Substitutions in a minibinder against a Mammaliicoccus DUF2482 family protein

The target is a DUF2482 family protein from Mammaliicoccus.

Target sequence: MNLKEMTTEEIIELVGKKRSEIIELIESIHEQTDLDCYGTIIIGVEDKDKKVYAHGGGSGNIIDIAKLYNANDGLMSIANAAFIHKIVTGVNDEQ

Starting binder sequence: MSKREQLKYALLFIKAFAEAAEAIFTRDGLRIPPSLKVDLKTPRIVFSFEIGPLDPEEREEDRRQLRRNIRVARRLAREVEEAIEEEE

The two are predicted to dock like this:
Amino acid sequence: MNLKEMTTEEIIELVGKKRSEIIELIESIHEQTDLDCYGTIIIGVEDKDKKVYAHGGGSGNIIDIAKLYNANDGLMSIANAAFIHKIVTGVNDEQ
Amino acid sequence: MSKREQLKYALLFIKAFAEAAEAIFTRDGLRIPPSLKVDLKTPRIVFSFEIGPLDPEEREEDRRQLRRNIRVARRLAREVEEAIEEEE
């Protein structure tokens, strides 16, 4: 693969394209088969200047997705950290 | 879990999503505005977002699109609230 020849912008766009393809696959499986398919994806990229880019999304019933998080203590730890971070930054952002 | 309870969780997500999108724009910017769709019958949510530095030349159009998307999310939240009330 030619990642070494790509610019930062090109790599970030590629990540966004792959994220969208995964979400479309989840939706296609749900719509076209008897399978119930659901999930989330979040991908972050930090460049050498400490600028952060993120692509994310998901598809499904929120409870089904929550059960995936409940099945893994590491994911729950990350979710709890994100919740605490939001409370801290949300107080400041209301100004 | 009942459909009513599932809709309540969907509502919490929609409200949190709209707040996060607004907060990201005011602090860090949003390259491509978020999108959100809700199917009240299943129920099911489809969402996406992108975060990154704003291009100065695209900033005003991105700002307008973001405001439109936030209004859509708030409208969807009201629709879910009405659906919850109908699910006695």

All structures are computer models, and all binding effects are predicted by scoring them rather than measured.

1. The first step combines Ala23→Ile and Glu50→Asp in the binder. Ala23 has no stable target contact, whereas Glu50 forms a salt bridge with target Arg19 and lies against His55. The score is essentially unchanged, so the starting design remains the parent. Asp50 keeps the bridge and hydrogen-bonds to target His55, suggesting that a shorter acid suffices.

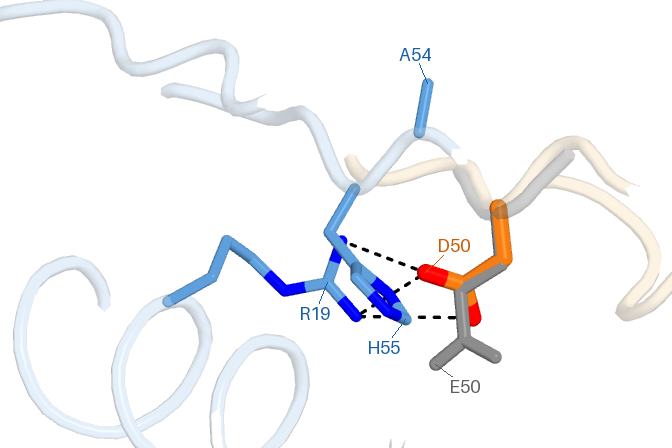
Glu50→Asp, with the old side chain in gray, the new one in orange, and target Arg19, Ala54 and His55 in blue. These views use one predicted model apiece and draw its polar contacts as dashes; some don't hold up in repeat predictions, and the text doesn't count them.

2. Gln6→Glu alters a first-helix residue that hydrogen-bonds to target Asn61. The variant ranks level with the parent and is set aside. Glu6 only grazes target Asn61 and Ile63, while binder Arg44 gains a hydrogen bond to target His30. The original bond appears dispensable.

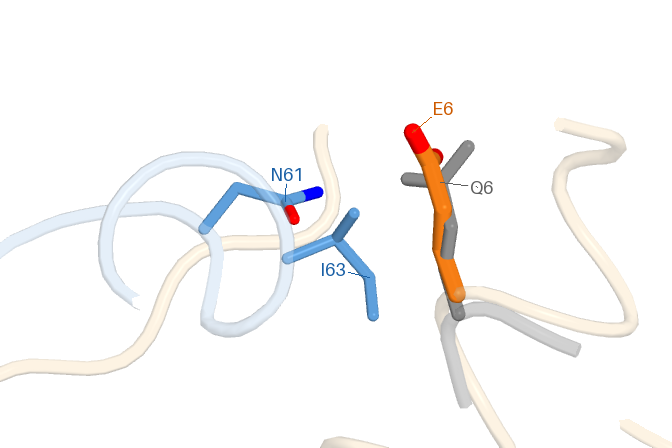
Gln6→Glu beside target Asn61 and Ile63.

3. Ala16→Leu and Ala23→Val enlarge two first-helix residues that lack persistent target contacts. Predicted affinity is about the same, and the parent stays. Leu16 finds no partner and Val23 merely brushes target Val91, so the added bulk probably buries little target surface.

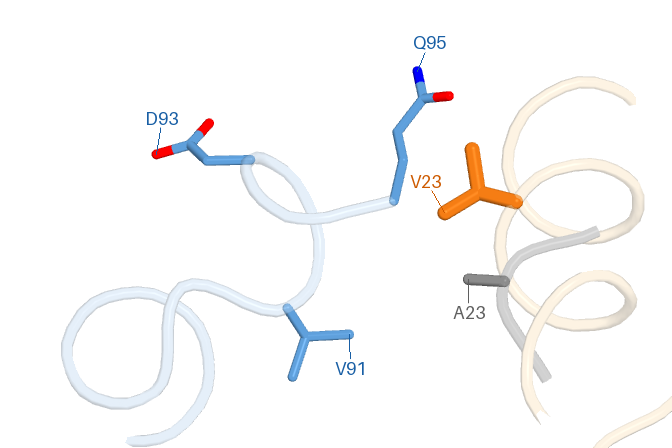
Ala23→Val with target Val91, Asp93 and Gln95.

4. Met1→Trp is paired with Arg44→Glu. Met1 rests on target Ile63. Arg44, in the binder's second strand, forms salt bridges with target Glu27 and Asp36, contacts His30 and Gly60, and hydrogen-bonds to Ser59 and the Cys37 backbone. The pair is inferior by the score and is dropped. The binder cannot be placed reliably. Repulsion between Glu44 and the target's acids is plausible, although the bulky tryptophan may contribute.

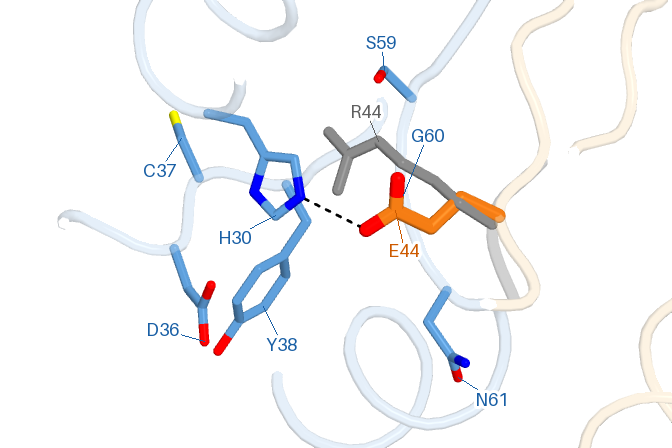
Arg44→Glu among target His30, Asp36, Cys37 and Ser59.

5. This step makes Ile45→Val and Ala73→Leu. Ile45 pairs its backbone with target Gly60 and contacts Ile62; Ala73, in the second helix, has no regular target partner. A predicted gain results, and the variant becomes the parent. Val45 keeps the same contacts and Leu73 adds none. Binder Gln6 now lies against target Asn61, while binder Arg27 loses its salt bridge to target Asp93. These shifts do not clearly explain the gain, and neither substitution can be credited alone.

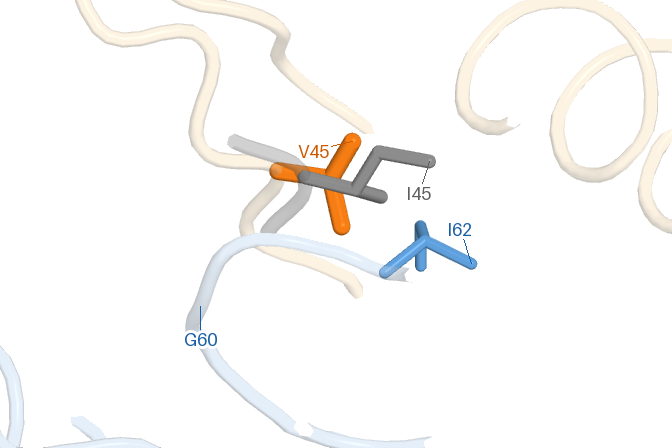
Ile45→Val next to target Gly60 and Ile62.

6. Met1→Pro replaces the binder's N-terminal residue, which touches target Ile63. The ranking hardly moves, and methionine is retained. Pro1 reaches the same isoleucine, which seems to accept either nonpolar partner. Elsewhere, the bridge from binder Glu50 to target Arg19 disappears without evident cost.

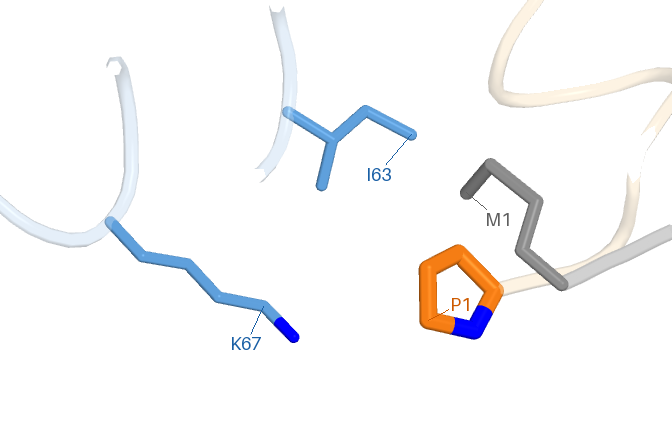
Met1→Pro near target Ile63 and Lys67.

7. Ser48→Thr modifies a second-strand residue in marginal contact with target Arg19, Ile23, Gly56 and Gly57. Neither gain nor loss is predicted, and the parent stands. Thr48 settles against target Arg19, but one extra methyl group probably covers too little surface to matter.

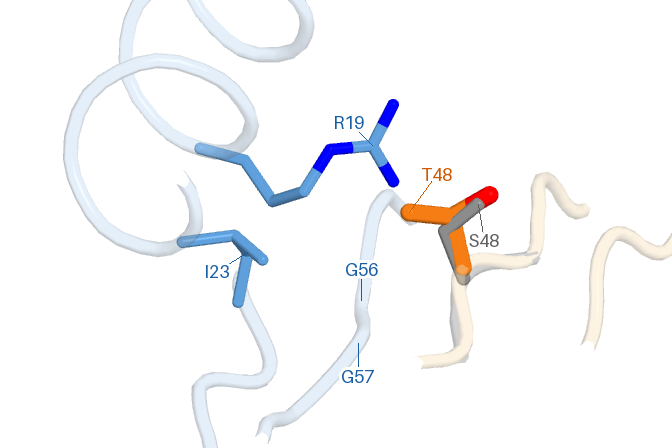
Ser48→Thr with target Arg19, Ile23, Gly56 and Gly57.

8. Pro33→Val and Pro43→Ala remove a proline from each of the binder's first and second strands. Pro33 has no lasting target contact, and Pro43 only skims target Asn61. Predicted affinity is much higher, and both substitutions enter the parent. Val33 remains without a target partner, and Ala43 lightly touches target Gly60 and Asn61. Binder Arg44 recovers its bridge to target Glu27, while binder Gln6 releases target Asn61. Proline restricts the backbone and lacks an amide hydrogen, so its removal may allow more regular strands, although the two effects are not separated.

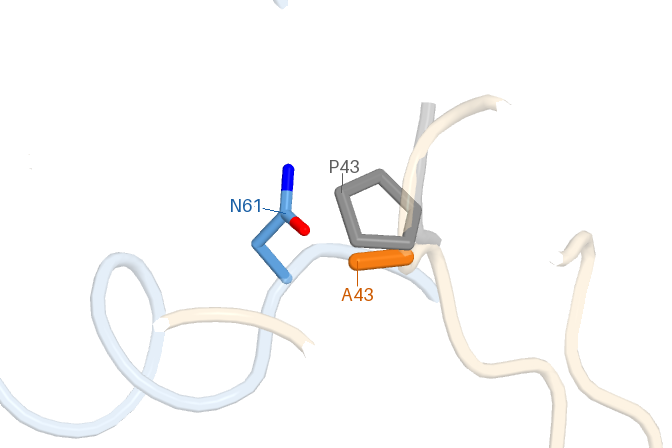
Pro43→Ala beside target Asn61.

9. Glu50→Leu accompanies Gly52→His. In this parent, Glu50 lies against target His55, and Gly52 grazes target Val52 and Tyr53. The variant ranks worse and is discarded. Leu50 still meets target His55 and His52 rests on target Tyr53, but binder Arg44 loses its bridge to target Glu27. Removing an acid near target Arg19, or losing glycine's flexibility, could be responsible.

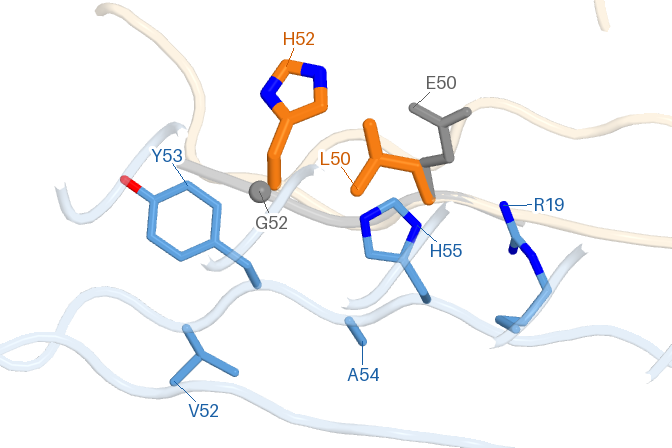
Glu50→Leu and Gly52→His with target Arg19, Val52, Tyr53 and His55.

10. Glu88→Gly changes the binder's C-terminal residue, which makes no sustained target contact. The score is comparable, and the parent is kept. Gly88 is equally uninvolved, as expected far from the interface.

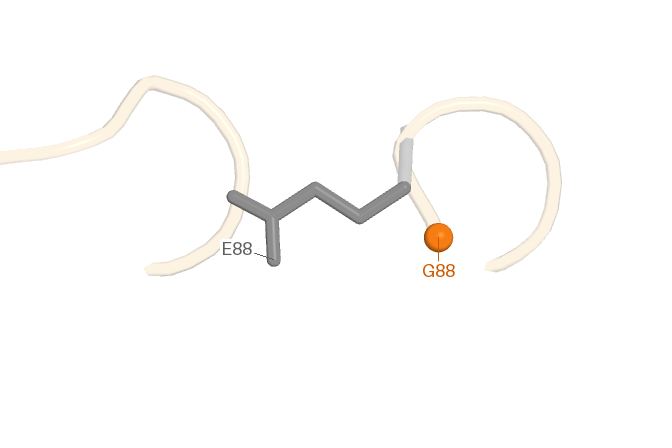
Glu88→Gly, with no target residue near enough to draw.

11. Glu5→Ile is combined with Phe49→His. Glu5 has no stable target partner. Phe49 sits on target Ile42 and Gly56, and its backbone hydrogen-bonds to target Gly56 and Arg19. The outcome is a predicted loss, and neither substitution is kept. His49 preserves these contacts and Ile5 brushes target Ile63, while the bridge from binder Arg44 to target Glu27 is lost. Polar histidine may suit the nonpolar patch less well, though an effect of Ile5 is not excluded.

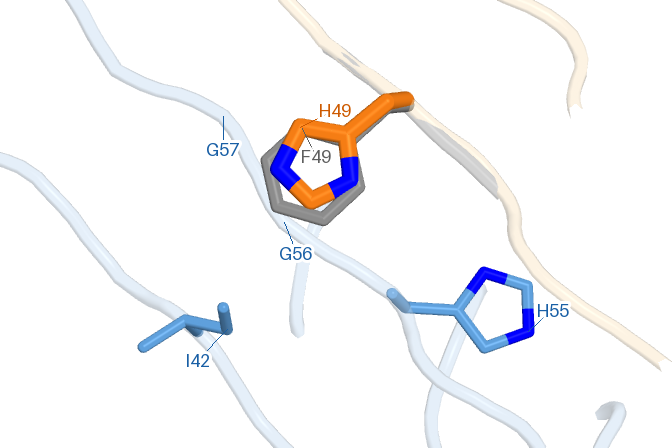
Phe49→His with target Ile42, His55, Gly56 and Gly57.

12. Val45→Lys and Phe49→Leu alter residues that cover target Ile62 and Ile42 and pair with the backbones of target Gly60 and Gly56, respectively. This variant is far inferior by the score and is rejected. No dependable bound arrangement emerges, so its contacts are unknown. A charge beside target Ile62, loss of the aromatic ring over Ile42, or both could account for the drop.

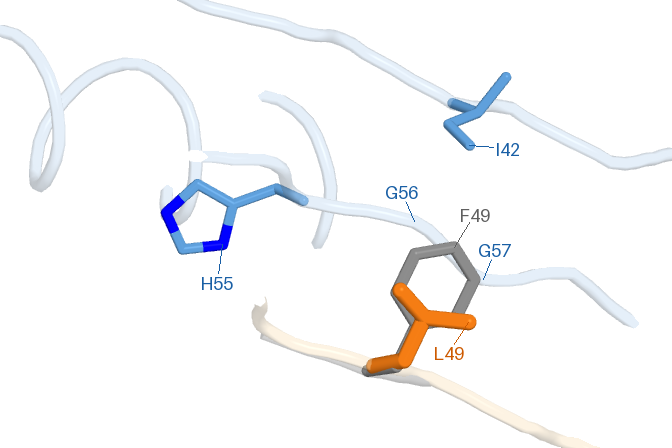
Phe49→Leu with target Ile42, His55, Gly56 and Gly57.

13. Phe47→Val is made together with Pro53→Val. Phe47 lies across target Thr40, Gly57 and Gly58, and Pro53 contacts target Lys51 and Tyr53. Predicted affinity is much lower, leaving the parent in place. Val47 keeps only the backbone bond to target Gly58, and Val53 scarcely reaches target Tyr53. Binder Phe49 also loses target Ile42, and binder Lys37 replaces Arg44 in bridging target Glu27, while binder Gln6 regains target Asn61. The target's glycines probably leave a flat space that a ring fills and valine cannot, although both substitutions may contribute.

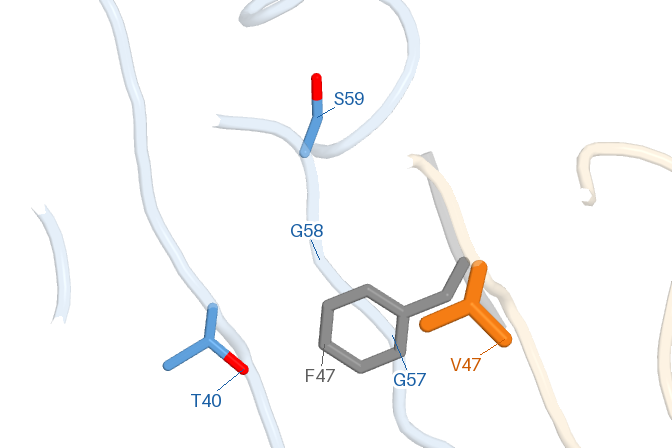
Phe47→Val with target Thr40, Gly57, Gly58 and Ser59.

14. Ile51→Val and Pro53→Ala shrink two binder side chains. Ile51 rests on target Ala54 and pairs with its backbone, while Pro53 meets target Lys51 and Tyr53. The pair ranks worse and is not adopted. Val51 retains only the backbone bond, and Ala53 makes just glancing contacts. Reduced nonpolar packing at this end of the strand is the likely cause.

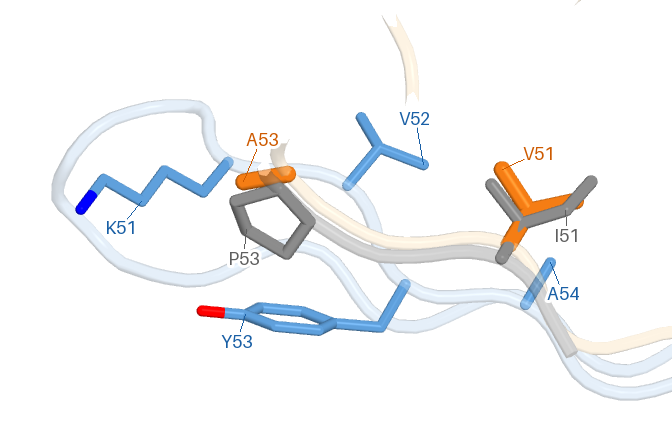
Ile51→Val and Pro53→Ala alongside target Lys51, Val52, Tyr53 and Ala54.

15. Ala10→Tyr is coupled with Phe47→Leu. Ala10, in the first helix, just reaches target Ile62, and Phe47 covers target Thr40, Gly57 and Gly58. A large predicted loss follows, and the parent is unchanged. The modelled placement is too uncertain to assign contacts. Tyrosine may crowd the interface, and leucine may cover the glycines less well than a flat ring.

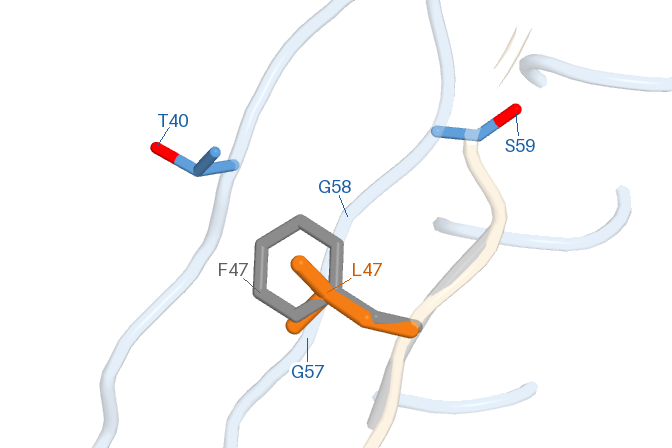
Phe47→Leu with target Thr40, Gly57, Gly58 and Ser59.

16. Ser48→Tyr replaces a serine that only skims target Arg19, Gly56 and Gly57. The variant is superior by the score and becomes the parent. Tyr48 lies against Arg19, Ser20 and Ile23 of a target helix. Its ring probably buries surface beyond the reach of serine or threonine.

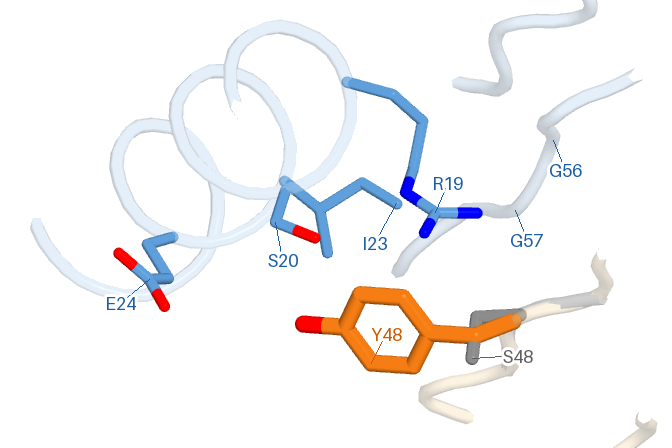
Ser48→Tyr with target Arg19, Ser20, Ile23 and Glu24.

17. Arg44→Tyr is joined by Glu50→Asp. Arg44 bridges to target Glu27 and Asp36 and contacts His30, Cys37, Ser59 and Gly60; Glu50 touches target His55. The variant ranks about level with the parent, which is retained. Tyr44 loses the bridges but keeps the other partners and adds a backbone hydrogen bond to target Asn61. Asp50 bridges to target Arg19 and hydrogen-bonds to His55, and binder Lys37 bridges to target Glu27. These additions may offset the lost arginine.

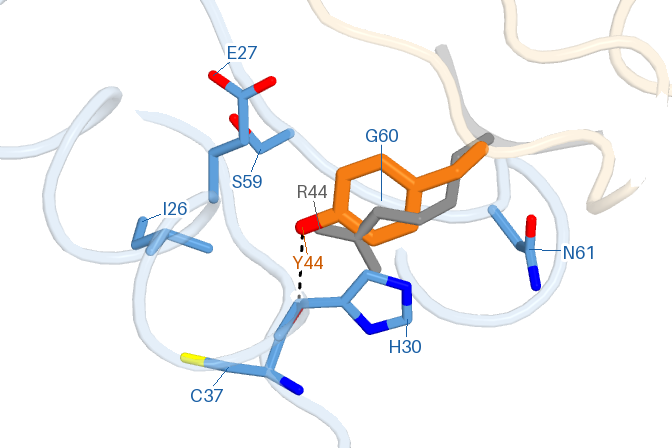
Arg44→Tyr among target Glu27, His30, Cys37, Ser59, Gly60 and Asn61.

The best design is that of step 16, which ranks far better than the start. It carries Pro33→Val, Pro43→Ala, Ile45→Val, Ser48→Tyr and Ala73→Leu.

Final binder sequence: MSKREQLKYALLFIKAFAEAAEAIFTRDGLRIVPSLKVDLKTARVVFYFEIGPLDPEEREEDRRQLRRNIRVLRRLAREVEEAIEEEE

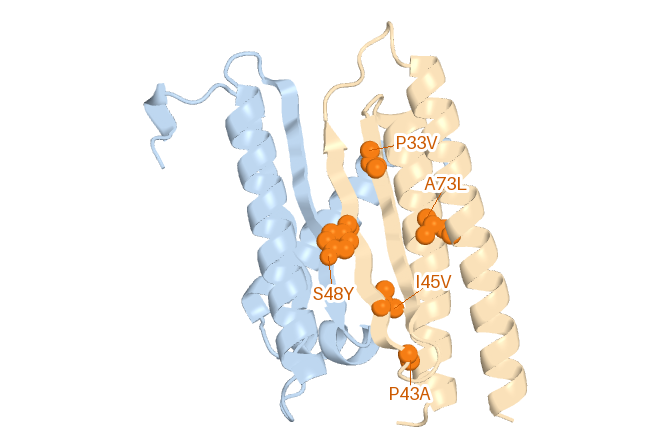
The whole final complex, with the target pale blue, the binder pale orange, and side chains that differ from the start as orange spheres.

The predictions favor a binder strand whose residues 45, 47, 49 and 51 pair with the backbones of target Gly60, Gly58, Gly56 and Ala54. The preferred side chains are phenylalanine at 47 and 49, over the target's glycines, Thr40 and Ile42, and tyrosine at 48, against the target helix. Nonpolar Val45, Ile51 and Pro53 extend the binder's packing, while its Met1, Tyr9 and Phe13 cover target Ile62 and Ile63. Arginine at binder position 44 complements target Glu27 and Asp36, although tyrosine is tolerated alongside Asp50, and either acid serves at 50.

Mostly on the evidence of paired substitutions, the predictions disfavor prolines at binder positions 33 and 43, an acid at 44, lysine at 45, smaller or polar replacements for the phenylalanines at 47 and 49, leucine at 50 with histidine at 52, and trimming of 51 and 53.